Substitutions in a minibinder against UPF0102 protein KDB79_13600

The target is UPF0102 protein KDB79_13600 from Acidobacteriota.

Target sequence: MPEVIKSLLEHSEPQLKTTSEVGKIGEETAANYLIGNGFELVAANFKVPVGRNRKGVAVTAEIDLIAIDKETLCFIEVKTRQSELFSTALSAVDIRKQRQITRAARIYRKTFNITDITHRYDVITVVLAKNKAPQLEHFKGFWSESNFKKNIWIDELER

Starting binder sequence: MSEEKREEFVKRLRRRHGLFDELRAFLRENGVSEERIDSFVLDLFKAFREGRRDSLEELREALR

Predicted complex (target, then binder):
Amino acid sequence: MPEVIKSLLEHSEPQLKTTSEVGKIGEETAANYLIGNGFELVAANFKVPVGRNRKGVAVTAEIDLIAIDKETLCFIEVKTRQSELFSTALSAVDIRKQRQITRAARIYRKTFNITDITHRYDVITVVLAKNKAPQLEHFKGFWSESNFKKNIWIDELER
Amino acid sequence: MSEEKREEFVKRLRRRHGLFDELRAFLRENGVSEERIDSFVLDLFKAFREGRRDSLEELREALR
């Protein structure tokens, strides 16, 4: 079988995926990367309740991946993009998202009585391009929780 | 941390996550709205933090 013919047969014209499909692929790519690099994956897409809004409705924040890196509990945000032509996926992780994840992680650690392990906030960026392997970067300790106020529930504001 | 302690810690965390995943799935399968599920889980989390009871055992029993 000529290599050109095999290439054509194996290489259908994949279409760009929906936002939901892209996010799922990115999270799966990140999870596999973590496992392959010795992390112990604890949870994915974990919804943490963070309090009630002014209408009394429960509000949650989602942590994309929770994993153990040796003796460090890692709370990991996964940012996925569908092309090298867009801005870097890192520029899309804003302070508001960092605040949400930090609040969720504090509640998580308190609820599960996690006191004997250090913790860290990471970002994993995944860039998906047509007909290319995913490009992944892992930014360990991308932000510090000391950047945010210590009150935990969203209905506990410090003035 | 020793390898054995780390393995026990990971196992315990995974078990706790599994229970919450099962709780949400159970409520969802019984027609409870996501809003009410979130409210129930919030109240459960606050009870764990403020009253510090063995709520994980209560959760496990409620799912059986």
């Amino acid at each position: 079988m000529p290599e050109v013919i095999k290439s054509l047969l194996e290489h259908s014209e994949p279409q760009l995926k929906t936002t939901s499909e892209v996010g799922k692929i990115g999270e799966e790519t990140a999870a596999n990367y973590l496992i392959g690099n010795g992390f112990e994956l604890v949870a994915a897409n974990f919804k943490v309740p963070v309090g009630r809004n002014r209408k009394g409705v429960a509000v949650t924040a989602e942590i994309d991946l929770i994993a153990i890196d040796k003796e460090t509990l890692c709370f990991i945000e996964v940012k996925t993009r569908q092309s090298e032509l867009f801005s870097t996926a890192l520029s899309a992780v804003d302070i508001r998202k960092q605040r949400q994840i930090t609040r969720a992680a504090r509640i998580y650690r308190k609820t599960f009585n996690i006191t004997d392990i250090t913790h860290r906030y990471d970002v994993i960026t995944v860039v998906l391009a047509k007909n290319k392997a995913p490009q992944l970067e892992h930014f360990k300790g991308f932000w510090s929780e000391s950047n945010f106020k210590k009150n935990i529930w969203i209905d506990e504001l410090e003035r | 941390m020793s390898e054995e302690k780390r393995e026990e810690f990971v196992k315990r965390l995974r078990r706790r996550h599994g229970l919450f995943d099962e709780l949400r799935a159970f409520l969802r399968e019984n027609g409870v709205s996501e809003e009410r599920i979130d409210s129930f889980v919030l109240d459960l989390f606050k009870a764990f933090r403020e009253g510090r009871r063995d709520s994980l055992e209560e959760l496990r029993e409620a799912l059986r």

All structures and effects on binding described here are computational estimates, not measurements.

1. The model predicts that Leu42Phe, Lys46Phe and Arg52Phe together weaken the interface. Binder Leu42 and Lys46 both touch target Trp153, and neither phenylalanine replacing them does, although Phe46 reaches target Pro49, Ile107 and Leu157. Binder position 52 makes no lasting contact in either form. Binder Val41 and Phe48 also lose packing, suggesting that the added bulk disturbs the fit of the second helix. The starting design remains the parent sequence.

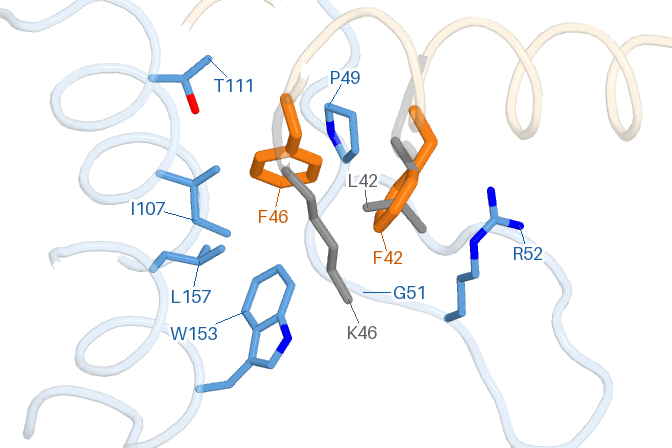
Leu42Phe and Lys46Phe near target Pro49, Ile107 and Trp153, with old side chains in gray, new ones in orange and target residues in blue. In every panel, a dashed line is a polar contact in that particular model; the text counts only contacts that most of the models share.

2. The pair Arg14Met and Phe20Trp has essentially no effect on predicted binding. Binder Met14 trades the arginine's salt bridge to target Glu40 and hydrogen bond to the target Leu41 backbone for packing against target Val42. Trp20, like the phenylalanine it replaces, lies against target Phe46 and Phe112. The binder shifts and gains contacts along its second helix, which may offset the losses. Neither substitution is retained.

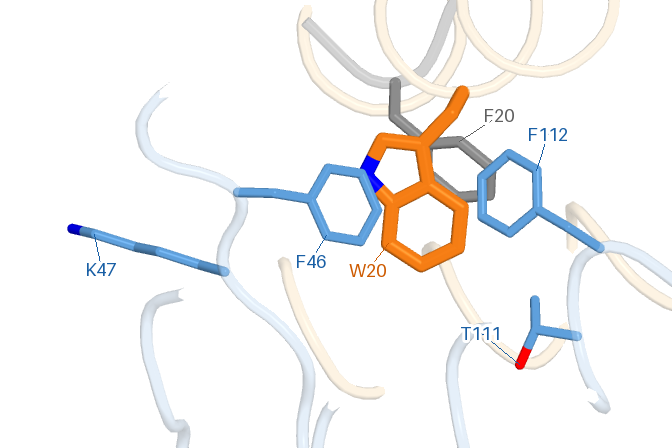
Phe20Trp beside target Phe46 and Phe112.

3. Carrying Asp38Ser and Leu42Asn, the binder is predicted to bind far more weakly than the parent sequence. Binder Ser38 loses the aspartate's salt bridge to target Lys47 and only grazes target Ala58. Binder Asn42 hydrogen-bonds to the target Gly51 backbone but places a polar amide against target Pro49 and Trp153. Both the lost charge pair and the poorer hydrophobic match could contribute, and the variant is discarded.

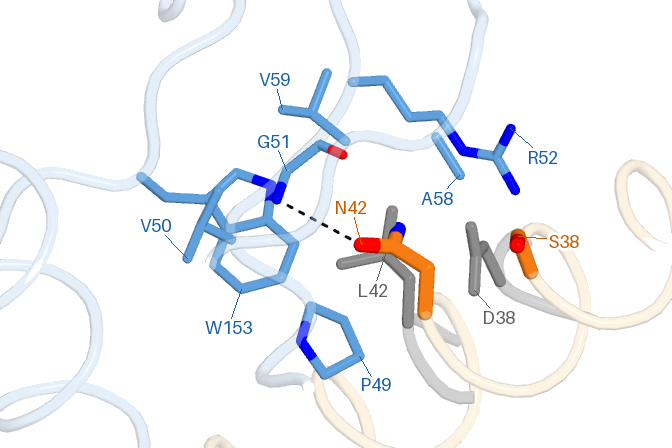
Leu42Asn and Asp38Ser near target Pro49, Gly51, Ala58 and Trp153.

4. Given Phe9Ile and Asp38Pro, the model expects greatly diminished binding. In the parent sequence, Phe9 covers target Ile68, Ile114 and Ile117, while Asp38 pairs with target Lys47. The variant cannot be placed reliably on the target, so its contacts are unknown. Isoleucine offers less surface, and proline removes a charge and may distort the helix, but these causes cannot be separated. Neither substitution is kept.

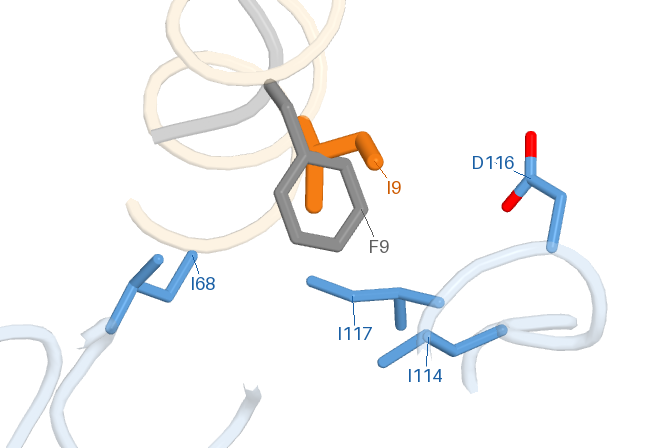
Phe9Ile with target Ile68, Ile114 and Ile117.

5. With Glu35Asp, Phe45Leu and Lys46Met, the modelled binder appears to bind much less tightly. Binder Phe45 spans target Phe46, Pro49, Ile107 and Thr111, whereas leucine reaches only Pro49 and Thr111. The shorter binder Asp35 loses target Val57, and Met46 preserves the lysine's contact with target Trp153. Incomplete coverage of the hydrophobic patch is a plausible cause, though it is not isolated. The parent sequence stands.

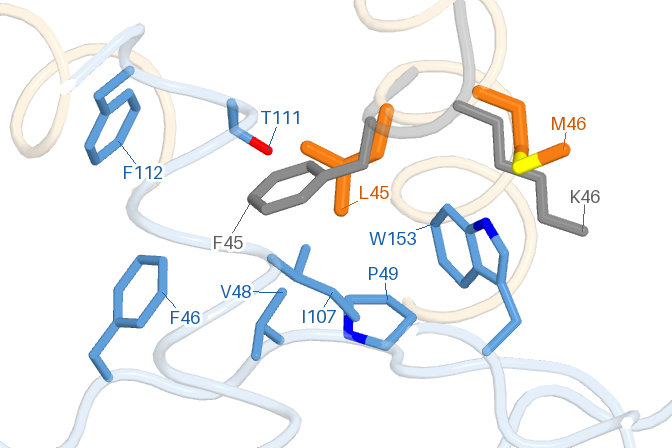
Phe45Leu and Lys46Met near target Phe46, Pro49, Ile107 and Trp153.

6. According to the model, His17Ile, Phe48Thr and Arg52Phe severely weaken the interface. Binder Ile17 still touches target Ala43, Phe46 and Tyr108, but lacks the histidine's hydrogen bond to Tyr108 and its contact with target Val42. Binder position 48 stays against target Thr111, and binder position 52 stays unengaged. The site may favor a ring that can also hydrogen-bond, although binder Asp38 loses its salt bridge too. The variant is set aside.

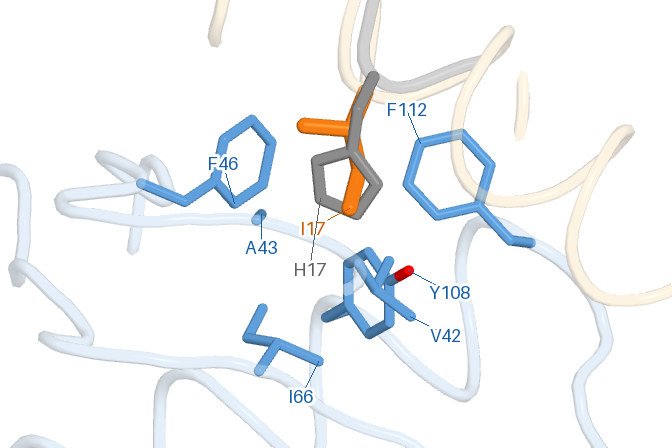
His17Ile among target Val42, Ala43, Phe46 and Tyr108.

7. Combining Arg6Glu and Asp43Ile sharply weakens predicted binding. Binder Arg6 lies against target Ile68 and Lys70, whereas glutamate leaves Ile68 and brings a negative charge close to target Glu71. Binder Ile43 forfeits the salt bridge to target Arg52, which also loses its hydrogen bond with binder Ser39. Poorer charge matching at both sites probably contributes, and neither substitution is retained.

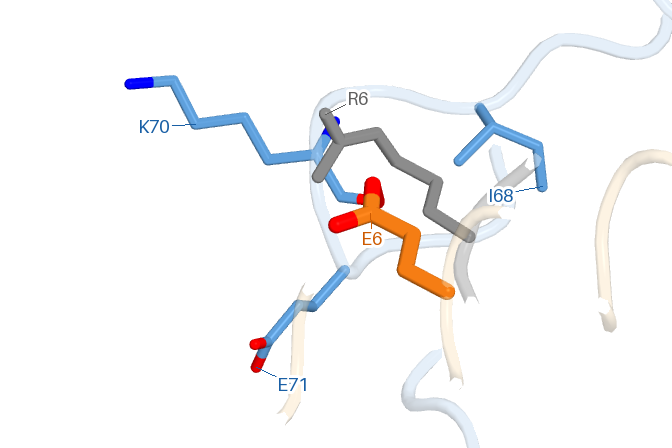
Arg6Glu beside target Ile68, Lys70 and Glu71.

8. Carrying Val10Ile, Arg16Lys and Arg36Glu, the binder improves on the parent sequence in predicted binding. Binder Ile10 meets target Glu40 and Ile68, as valine does, and its extra carbon may fill the space better. Lys16 preserves the arginine's packing and hydrogen bond with target Phe112, while binder position 36 has no stable partner before or after. Binder Arg6 leaves target Ile68 and gains a hydrogen bond to the target Lys70 backbone. No single substitution can be credited, and all three enter the parent sequence.

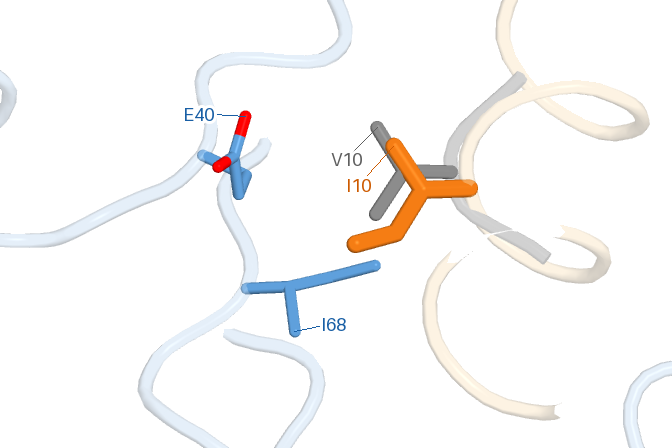
Val10Ile with target Glu40 and Ile68.

9. Given Asp38Pro and Phe40Tyr, binding is expected to fall far below that of the new parent sequence. Binder Pro38 still touches target Thr60 but cannot form the salt bridge to target Lys47, and it removes a backbone hydrogen-bond donor from the helix. Binder Arg6 also loses target Lys70. Neither residue at binder position 40 engages the target, making proline the likelier cause. The variant is discarded.

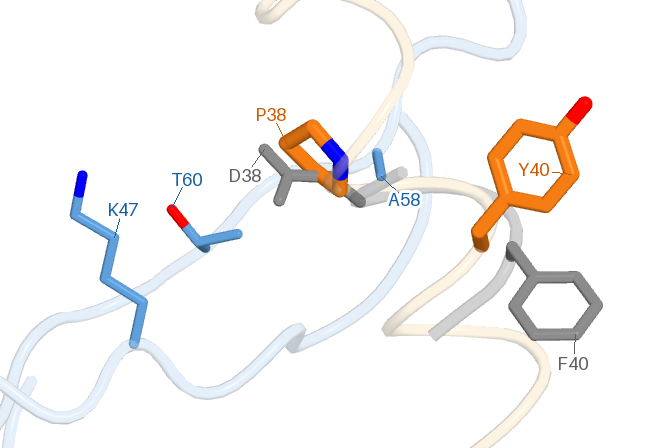
Asp38Pro and Phe40Tyr, shown with target Lys47, Ala58 and Thr60.

10. With Arg6Ser, Arg12Asp and Phe45Gln, the binder is computed to bind much less tightly. Binder Ser6 loses target Lys70 and only brushes target Glu71, while binder position 12 remains outside the interface. Binder Gln45 loses target Phe46 and Ile107, as leucine does in variant 5, again suggesting that this patch suits a broad aromatic ring. Polar interactions made by binder Met1, Lys16 and Glu34 also disappear. The parent sequence is kept.

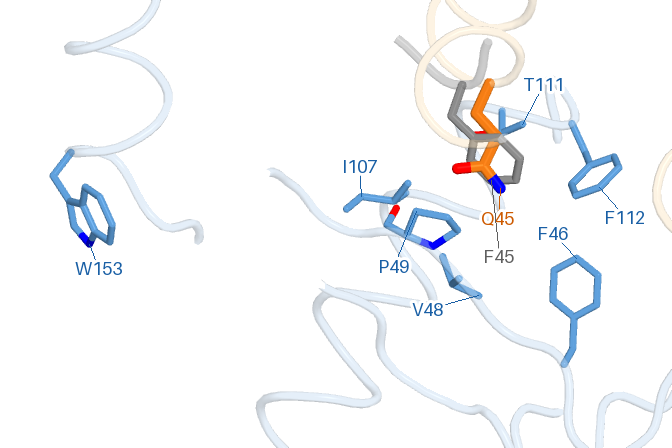
Phe45Gln among target Phe46, Pro49, Ile107 and Thr111.

11. The model indicates that Gly18Arg and Asp54Lys strengthen the interface. Neither position contacts the target consistently, before or after. Binder Arg49 gains packing against target Thr111, while binder Leu42 and Lys46 lose target Trp153, so the contacts do not readily explain the gain. Replacing glycine may stabilize the first helix, and the added positive charge could act at a distance. Both substitutions join the parent sequence.

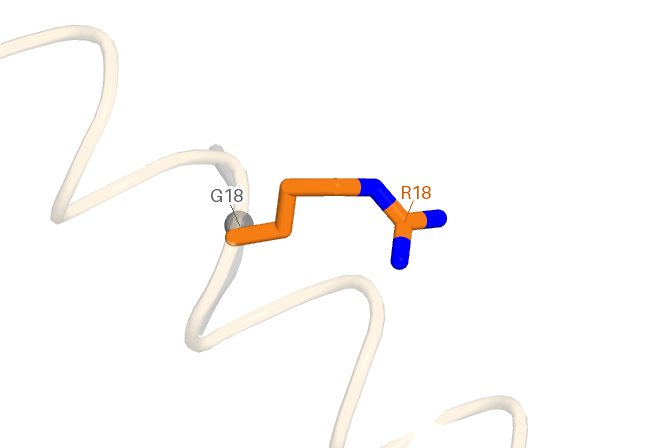
Gly18Arg, with no target residue near enough to be drawn.

12. Together, Lys16Arg, Arg24Pro and Glu34Asp weaken predicted binding. The restored binder Arg16 interacts with target Phe112 just as lysine does. Binder Pro24 removes a positive charge near target Lys47, but the shorter binder Asp34 no longer forms a salt bridge with that lysine. This loss, or a proline within the first helix, may outweigh any relief from repulsion. None is carried forward.

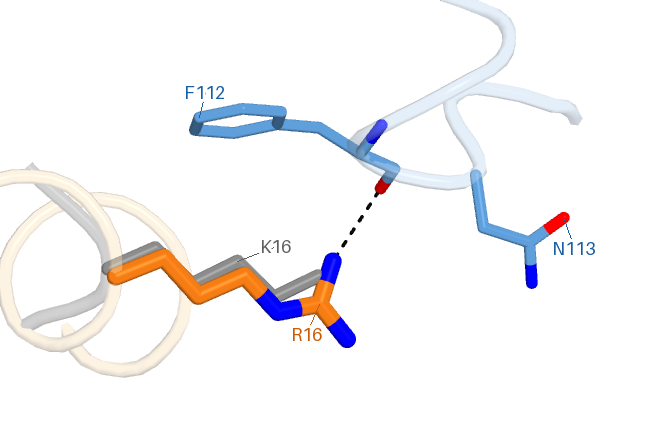
Lys16Arg beside target Phe112 and Asn113.

13. Carrying Arg6Ile and Leu13Val, the binder is strongly impaired in modelled binding. Binder Ile6 touches target Glu71 but cannot reproduce the arginine's hydrogen bond to the target Lys70 backbone. Binder Leu13 bridges target Val42 and Phe112, whereas the smaller valine reaches only Val42 and is also less suited to a helix. Renewed packing against target Trp153 apparently does not compensate, and the variant is dropped.

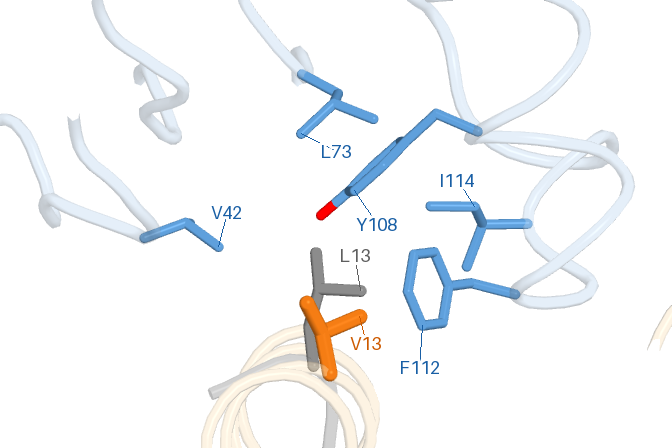
Leu13Val near target Val42, Phe112 and Ile114.

14. Given Phe20His and Asp38Pro, the model expects diminished binding. Binder His20 keeps target Phe112 and adds target Phe46, while binder Pro38 rests against target Pro49 and Thr60. Target Lys47 loses its salt bridges to binder positions 34 and 38. The binder shifts, and its Glu36 pairs with target Arg52, perhaps explaining why the decline is milder than in variants 4 and 9. The parent sequence is unchanged.

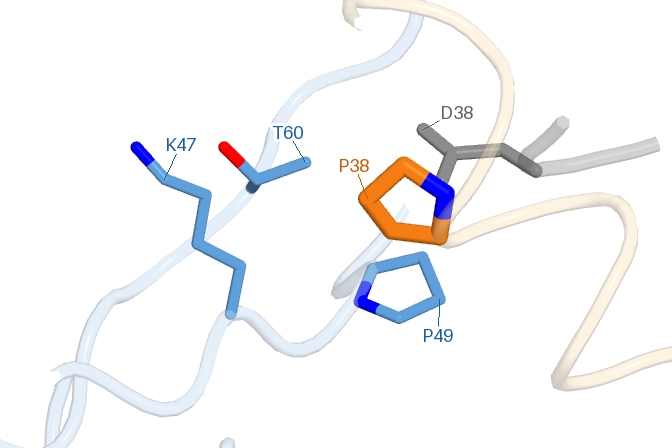
Asp38Pro near target Lys47, Pro49 and Thr60, with the parent binder superimposed on the new pose.

15. With Phe20His and Ser39Thr, the binder is predicted to bind less tightly. Binder position 20 exchanges target Phe112 for target Phe46. Binder Ser39 hydrogen-bonds to target Arg52, whereas threonine bonds to the target Ala58 backbone. The salt bridge between binder Glu34 and target Lys47 is also lost. Either substitution could be responsible, and neither is kept.

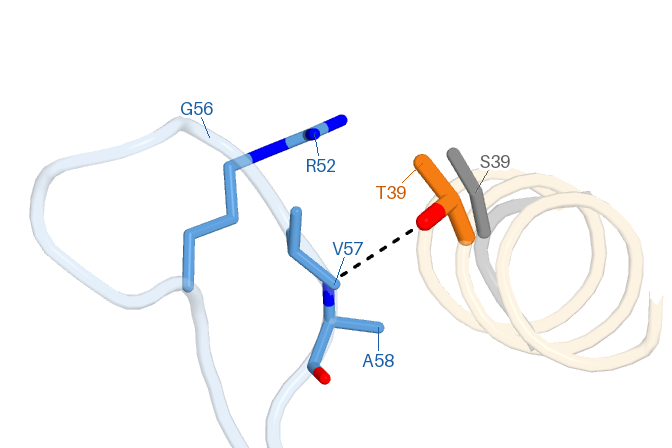
Ser39Thr near target Arg52, Val57 and Ala58.

16. In the model, Phe20His and Phe40Tyr weaken the interface. Binder His20 again touches target Phe46 in place of Phe112, binder position 40 remains unengaged, and other contacts are unchanged. All three variants containing His20 fare worse, which suggests that this aromatic patch prefers a larger, less polar ring, although the substitution is never tested alone. The variant is not retained.

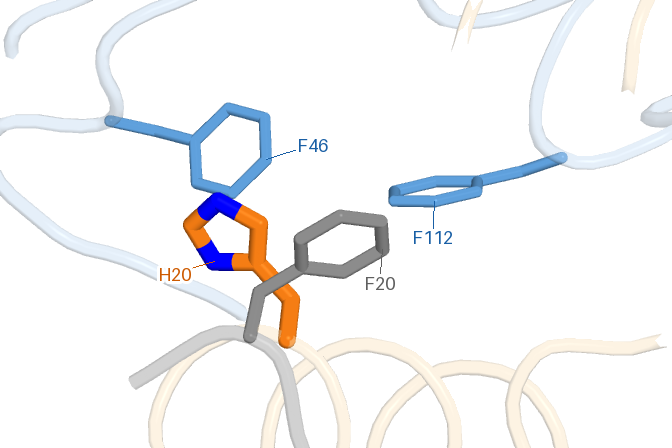
Phe20His beside target Phe46 and Phe112.

The best design overall is variant 11, which carries Val10Ile, Arg16Lys, Gly18Arg, Arg36Glu and Asp54Lys. Its interface is modelled with confidence, and it is predicted to bind better than the starting design.

Final binder sequence: MSEEKREEFIKRLRRKHRLFDELRAFLRENGVSEEEIDSFVLDLFKAFREGRRKSLEELREALR

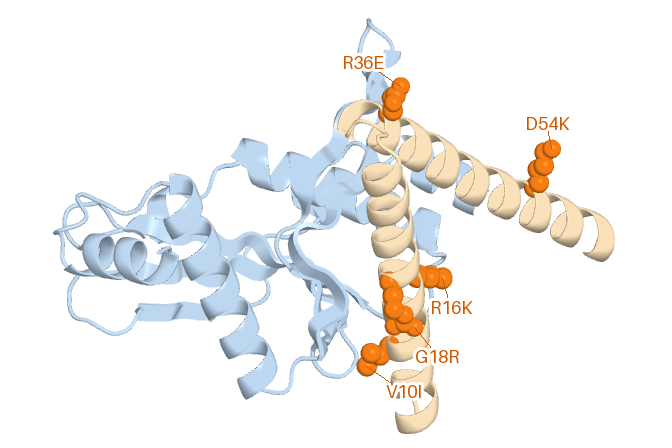
The final complex, with the target in pale blue, the binder in pale orange and side chains that differ from the start as orange spheres.

The predictions favor a binder that covers the target's hydrophobic surface and matches the charges around it, though each preference is inferred from combined substitutions. On the first helix, they favor substantial nonpolar side chains at positions 9, 10 and 13, facing target Val42, Ile68, Phe112, Ile114 and Ile117. Binder Arg6 and His17 add hydrogen bonds to the target Lys70 backbone and Tyr108, respectively. Binder position 20 suits phenylalanine, with tryptophan apparently tolerated, and position 16 makes the same contacts with lysine or arginine.

On the second helix, the predictions favor Leu42 and Phe45 over the patch around target Pro49. Acidic binder residues pair with nearby positive charges, Glu34 and Asp38 with target Lys47 and Asp43 with target Arg52, supported by binder Ser39. The predictions disfavor proline within the helices, smaller or more polar residues at the hydrophobic positions, added bulk at binder positions 42 and 46 together, and negative charge beside target Glu71. The computed gains come from variants that preserve this core and change only contacting residues conservatively or positions outside the interface.